The target was the ATP-dependent Clp protease adapter protein ClpS.

Target sequence: MHNYTNLAMEKTRTKPAKSELKKPSRFQVLLLNDDYTTMEFVIQVLQQFFDKTEESAYAIMLKVHIDGEGVCGIYSFDVAQTKISQVINFSRQNEQPLMCVIRELDLT

Starting nanobody, numbered sequentially along the chain: QLQLVESGGGLVQAGGSLRLSCTASGSSPLMGWFRQGPGKEREFVAYIFIKPGRTYYADSVKGRFTISRDNAKNTLYLQMNSLKSEDTAVYYCAAPYGDSVSRKVWGKGTRVTVSS

Backbone model:
């Protein structure tokens, strides 16, 4: 079972303060498949919000089609949340039920 | 409404080769192959985008399997070389259902048995 965090507008006011200078980007942003979102729309989202080339967008869209999910990029928590909000808002404005979630990367 | 019919399955010795075919009743922007081994879930094997002919393979078959298409015949092929016993499965032709990102159209499958 995959651990998805569905949702964007979480409160982010508490931050641990130790050793902040070298924190790496640790969160994947993913698109999930569904029965109604079109392949063309997924490609559009990847190009517009994740700066993917046409070739990369097709590759990621295929992963969504085959695996049920596709990684769009790896970002800090704040950037990942912003991407999710942008994608969800855009998708709903276009009547697409596309889901966009984050997943923390393992340290191992 | 896209209909997919596979053929070419059979019994083959390990190390051997086999070519599967899938005839489609219409066009699709991409087509591919999945397989289901005994007691296993259906898994991805290969996909090909009709334009520009870009291919994708599961890691377990890279270098051994080649997907291709004859656009004039609306026929998809899977050339399987260096077959192993773990390649034993029912092989299914697949294409997207319409333009959906998740839904697929499936053929009825063709059985491949690799004997050791």
């Amino acid at each position: 079972m995959h651990n998805y965090t569905n949702l964007a507008m979480e409160k982010t006011r508490t931050k641990p303060a130790k050793s902040e200078l070298k924190k790496p980007s640790r969160f994947q942003v993913l698109l999930l498949n569904d029965d109604y979102t079109t392949m063309e729309f997924v490609i559009q989202v990847l190009q517009q919000f994740f700066d993917k080339t046409e070739e990369s967008a097709y590759a990621i869209m295929l992963k969504v089609h085959i695996d049920g999910e596709g990684v769009c990029g790896i970002y800090s928590f704040d950037v990942a949340q912003t991407k999710i909000s942008q994608v969800i808002n855009f998708s709903r404005q276009n009547e697409q039920p596309l889901m966009c979630v984050i997943r923390e990367l393992d340290l191992t | 409404q896209l209909q997919l019919v596979e053929s070419g399955g059979g019994l083959v010795q390990a190390g051997g080769s086999l070519r599967l075919s899938c005839t489609a009743s219409g066009s699709s922007p991409l087509m591919g192959w999945f397989r289901q081994g005994p007691g296993k879930e259906r898994e991805f094997v290969a996909y090909i985008f009709i334009k520009p002919g870009r291919t994708y393979y599961a890691d377990s078959v890279k270098g051994r399997f080649t997907i291709s298409r004859d656009n004039a015949k609306n026929t998809l092929y899977l050339q399987m070389n260096s077959l192993k016993s773990e390649d034993t499965a029912v092989y299914y032709c697949a294409a997207p259902y319409g333009d959906s990102v998740s839904r697929k159209v499936w053929g009825k499958g063709t059985r491949v048995t690799v004997s050791s």

All structures and changes in binding described here were predicted by computation, not measured.

## Design 1: R103Y

Changing R103 to tyrosine in the binder's CDR3 loop gave a large predicted loss against the starting design, which remained the reference. The arginine had rested against target D35, where its positive charge probably suited the acidic side chain. The variant could not be placed reliably on the target, so the tyrosine's contacts were unknown.

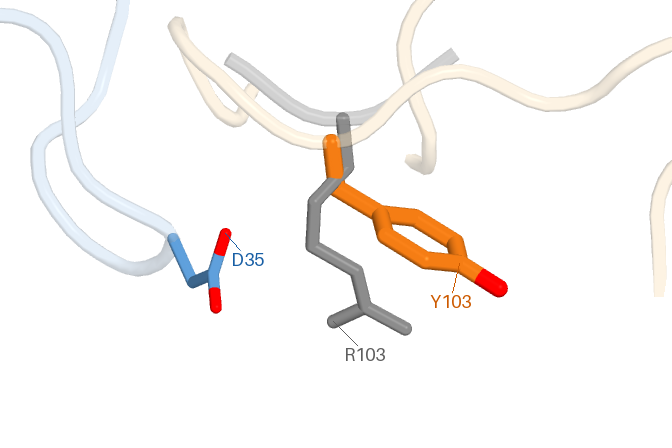
R103Y is shown beside target D35, with the old side chain in gray, the new one in orange and the target in blue. Throughout, dashed lines are the polar contacts of just the one model drawn; some don't hold up in repeat predictions, and the text doesn't count them.

## Design 2: V101T

V101T, also in CDR3, was predicted to weaken binding. The valine had nestled among target N33, T37, M39, V42 and V64, while its backbone hydrogen-bonded to T37 and H65. No dependable model of the new complex emerged. Threonine has nearly the same shape as valine, so the likely cost was bringing a hydroxyl into a largely hydrophobic pocket.

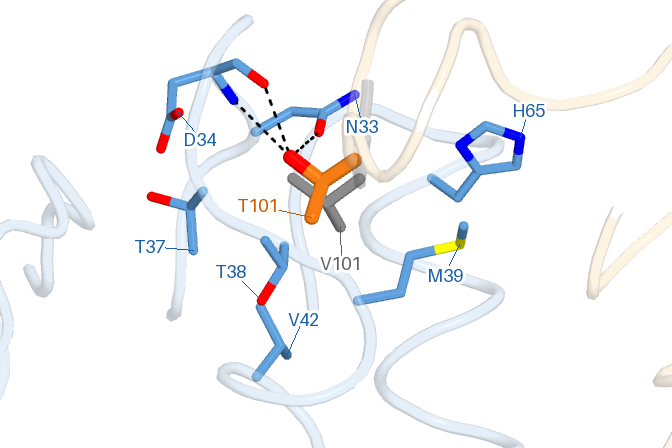
V101T is shown with target N33, T37, M39, V42 and H65.

## Design 3: S100G

A predicted loss followed the neighbouring change, S100G. The serine had hydrogen-bonded to the backbone of target D35, whereas glycine only brushed that region. Although new contacts appeared elsewhere, binder V101 lost its packing against target T37, and binder S102 lost its bond to the target's D34 backbone. The serine may therefore have helped hold this stretch in register.

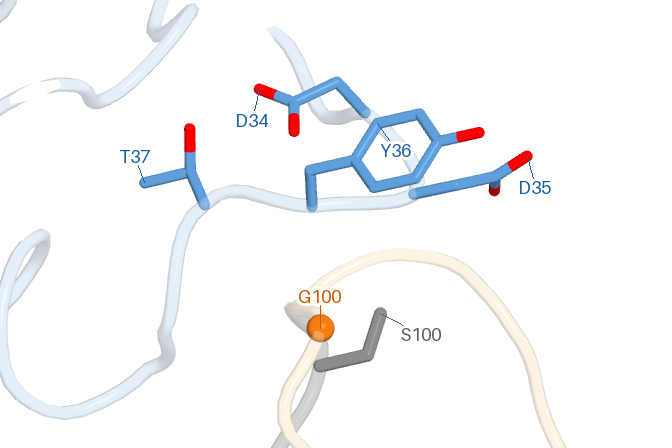
S100G is shown beside target D34, D35, Y36 and T37.

## Design 4: V101W

V101W was predicted to weaken binding greatly. Valine had fitted closely against target M39, V42 and V64, and with tryptophan the binder's placement became uncertain. The large ring system was probably too bulky for the pocket. Taken with V101T, this suggested that the site needed a side chain both compact and nonpolar.

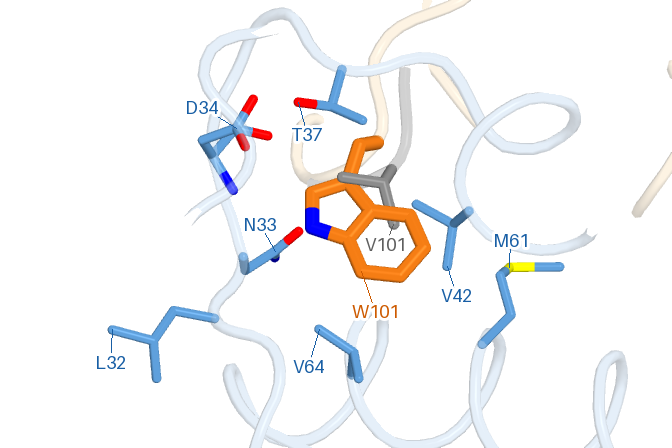
V101W is shown among target L32, N33, T37, V42, M61 and V64.

## Design 5: Y56G

Y56G, at the end of the binder's CDR2 region, brought a large predicted loss. The tyrosine had lain against A59 and L62 on a target helix. The variant's contacts could not be established, but glycine has no side chain to cover that nonpolar surface, and its flexibility may also have loosened the binder's strand.

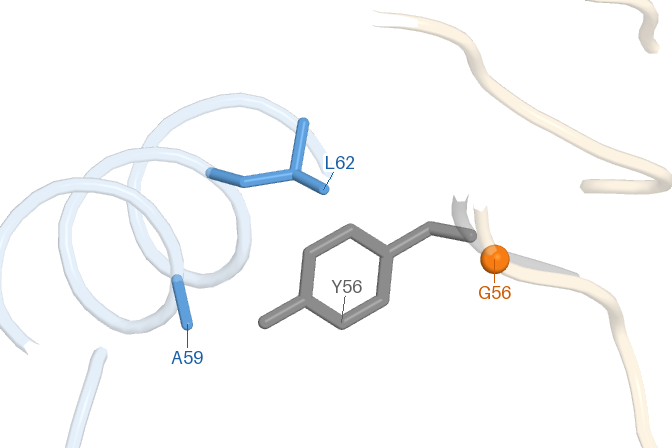
Y56G is shown opposite target A59 and L62.

## Design 6: Y47D

Just ahead of CDR2, Y47D was predicted to weaken binding sharply. The tyrosine had covered target L62, H65 and I66 and hydrogen-bonded to H65. The variant yielded no trustworthy bound arrangement. Aspartate was probably too short to do either job, and it would have placed a charge beside hydrophobic side chains.

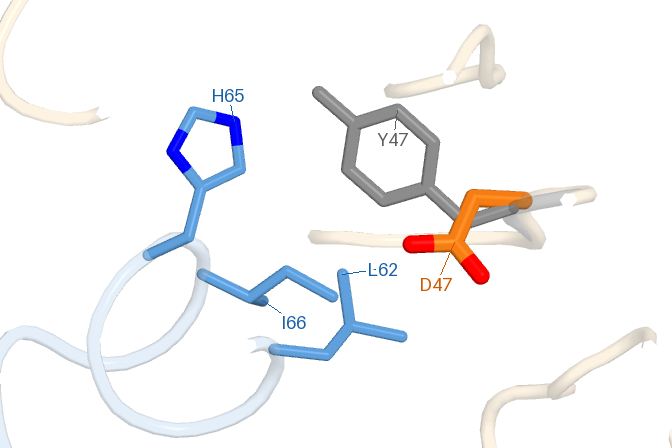
Y47D is shown with target L62, H65 and I66, with the variant laid onto the reference's pose.

## Design 7: P96A

P96A, near the start of CDR3, produced a predicted gain and became the new reference. Proline had touched target M39 and H65, and alanine kept only the M39 contact. However, binder L30 now reached target H65, and binder R54 settled against target Y58. The smaller, less constrained residue may have let other parts of the binder sit closer to the helix. Subsequent designs carried A96.

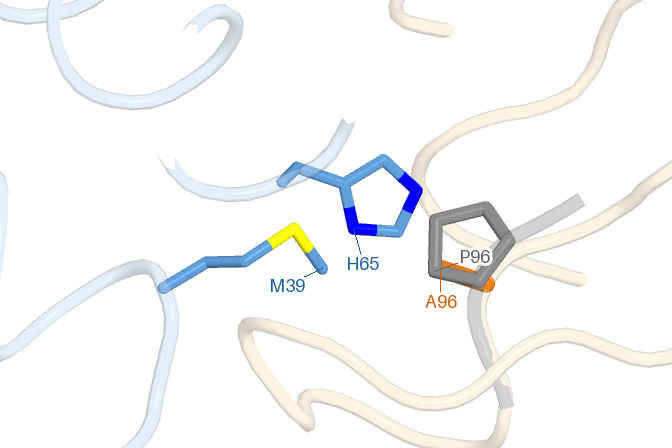
P96A is shown with target M39 and H65.

## Design 8: T55K

The CDR2 change T55K left predicted binding about the same and was not kept. Neither threonine nor lysine made a lasting contact with the target. The side chain probably faced solvent, where extra length and charge mattered little.

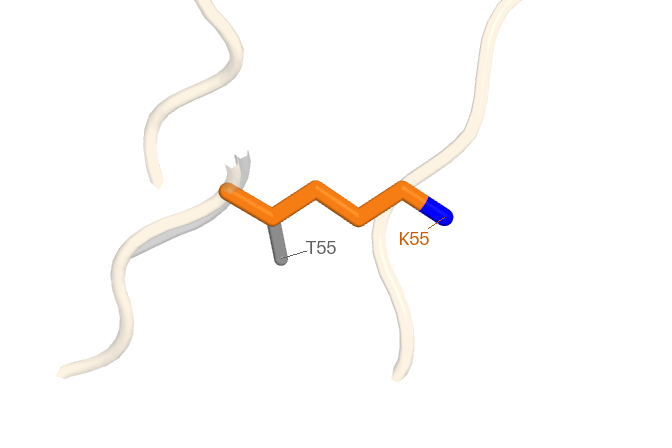
T55K is shown with no target residue close enough to be drawn.

## Design 9: R54E

Reversing a CDR2 charge with R54E led to a predicted loss. In the reference, binder R54 formed a salt bridge with target E54 and leaned on target Y58. The new glutamate kept no steady contact with the target. Losing those interactions plausibly explained the result, perhaps together with repulsion between the acidic side chains.

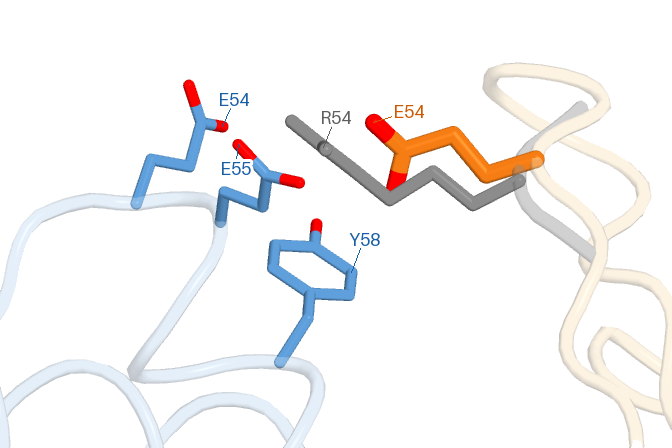
The binder's R54E change is shown near target E54, E55 and Y58.

## Design 10: D99F

D99F, in CDR3, was predicted to weaken binding substantially. The aspartate had sat against target T38, and its backbone had hydrogen-bonded to that of target M39. The modelled complex was too uncertain to show what phenylalanine did, though a bulky hydrophobic ring may have disturbed this close approach of the chains.

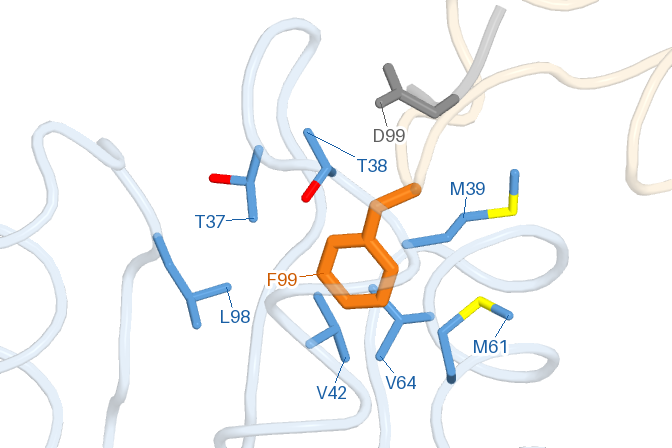
D99F is shown near target T37, T38, M39 and V42, with the variant laid onto the reference's pose.

## Design 11: S102H

A large predicted loss came with S102H in CDR3. The serine had touched target N33 and D34 and hydrogen-bonded to the backbones of D34 and D35, as well as to the D35 side chain. Histidine lay against N33, D34 and D35 but replaced those bonds with a bond to N33. Its ring probably prevented the snug polar fit available to a small residue.

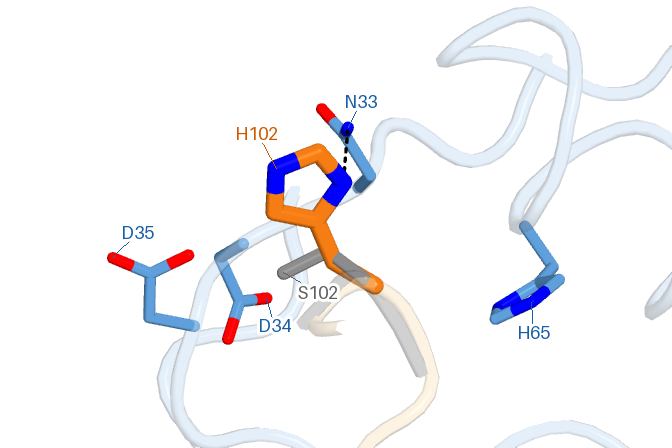
S102H is shown with target N33, D34, D35 and H65.

## Design 12: R103M

R103M was predicted to weaken binding markedly. Whether methionine retained the arginine's contact with target D35 was unclear, because the binder could not be positioned with confidence. Methionine is long and flexible but uncharged, which suggested that length alone could not stand in for arginine.

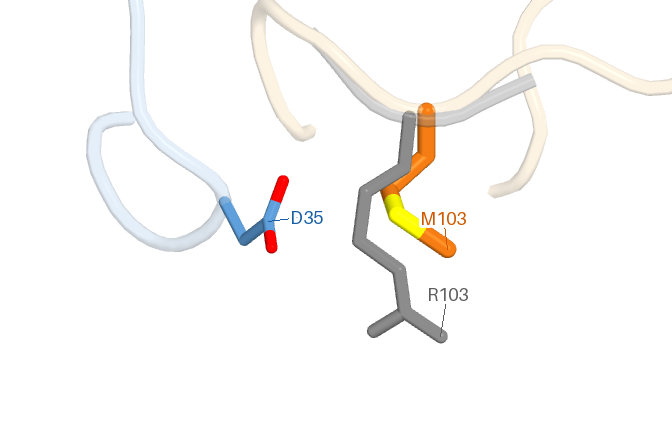
R103M is shown beside target D35.

## Design 13: R103I

At the same position, R103I gave a predicted loss. Isoleucine still rested against target D35, as arginine had, so the contacts alone did not explain the result. A reasonable inference was that a hydrocarbon could touch the aspartate but could not supply the arginine's electrostatic attraction.

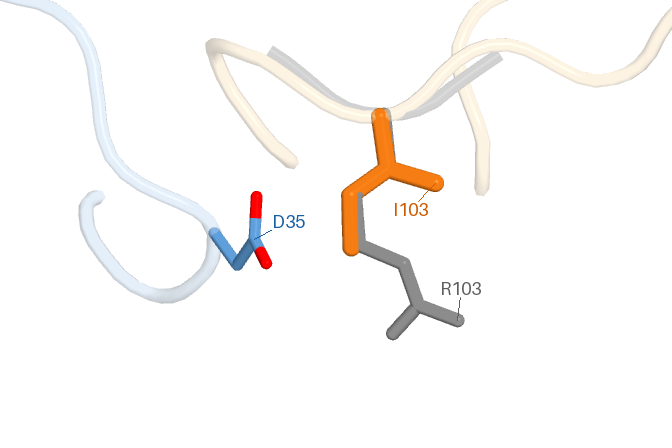
R103I is shown next to target D35.

## Design 14: D99Y

D99Y was predicted to weaken binding. Tyrosine preserved the backbone hydrogen bond with target M39 but gave up the aspartate's contact with target T38. The loss was milder than with phenylalanine, yet both results suggested that an aromatic ring suited this position less well than the short, polar aspartate.

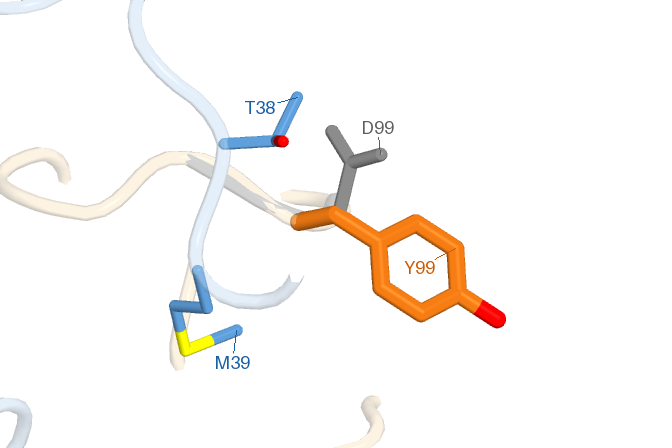
D99Y is shown with target T38 and M39.

## Design 15: R103G

Removing a side chain with R103G caused a large predicted loss. The arginine's contact with target D35 disappeared, and glycine only grazed target H65. Binder S100 and V101 picked up contacts, but V101 no longer packed against target T37, and binder S102 lost its bond to the target's D35 backbone. Every replacement tried for R103 had removed its charge and fared worse, consistent with an attraction to the acidic target loop.

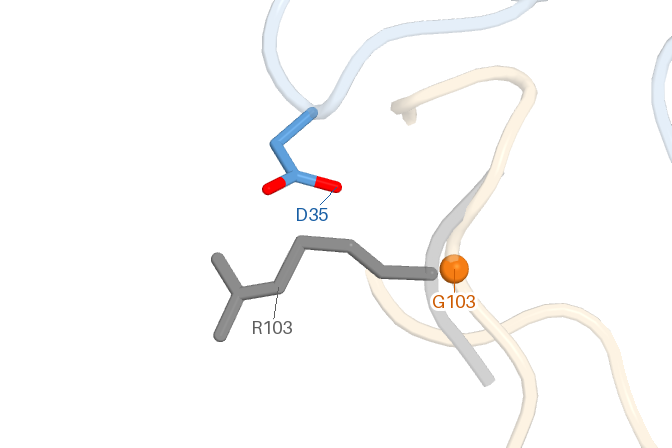
R103G is shown with target D35.

## Design 16: P29W

In the binder's CDR1 loop, P29W was predicted to weaken binding severely. Proline had made only glancing contact with target M39, and the variant had no reliable placement, so the contacts offered little explanation. Tryptophan may have been too large for the space, or the loop may have depended on proline's rigidity.

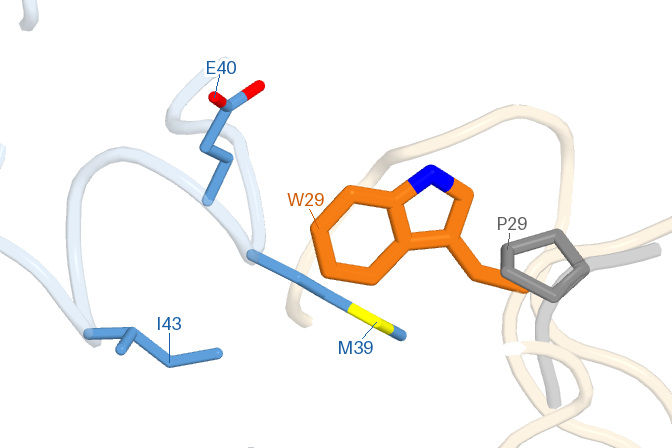
P29W is shown near target M39, E40 and I43.

## Design 17: S102G

S102G was predicted to strengthen binding, and this design became the reference. The serine's hydrogen bonds to target D34 and D35 gave way to bonds from the glycine's own backbone to target N33 and the D34 backbone. Binder V101 lost its contact with target N33. Glycine probably let the main chain fit more closely against the target loop, a reading that also agreed with the loss from bulky histidine.

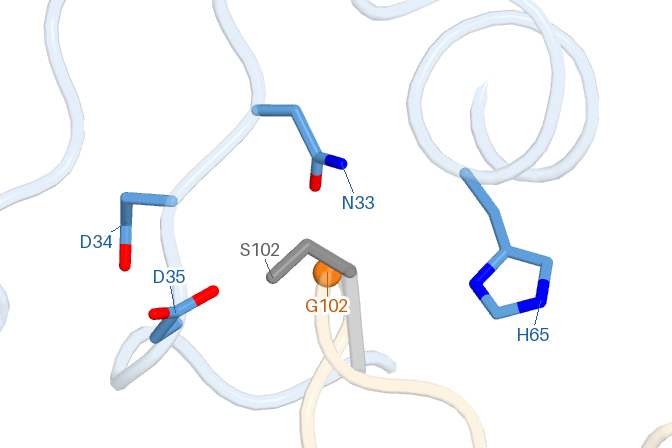
S102G is shown with target N33, D34, D35 and H65.

## What the predictions favored

The best design overall combined P96A and S102G. It showed a large predicted gain over the starting nanobody, and its interface was modelled with confidence.

Final sequence: QLQLVESGGGLVQAGGSLRLSCTASGSSPLMGWFRQGPGKEREFVAYIFIKPGRTYYADSVKGRFTISRDNAKNTLYLQMNSLKSEDTAVYYCAAAYGDSVGRKVWGKGTRVTVSS

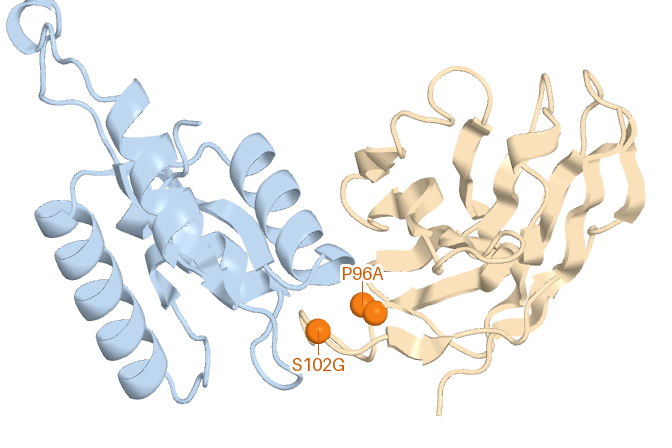
The whole final complex is shown with the target in pale blue, the binder in pale orange and the changed residues, A96 and G102, as orange spheres.

Along the target helix spanning Y58 to I66, the predictions favored aromatic cover. Binder Y47 supplied packing and a hydrogen bond to target H65, while binder Y56 covered target A59 and L62. Binder L30, F34, F44, F49 and K104 also met this helix, although none was changed. Positive side chains were favored near the target's acids, with binder R54 at target E54 and binder R103 at target D35.

Against the target stretch from N33 to M39, the predictions favored a close CDR3 fit rich in backbone hydrogen bonds. In the binder, this meant a small alanine at 96, short polar residues at 99 and 100, a compact nonpolar valine at 101 and glycine at 102. They disfavored bulky rings at binder positions 29, 99, 101 and 102, a hydroxyl at 101, removal of the S100 side chain, loss of the aromatic rings at 47 and 56, and loss of the positive charge at 54 or 103.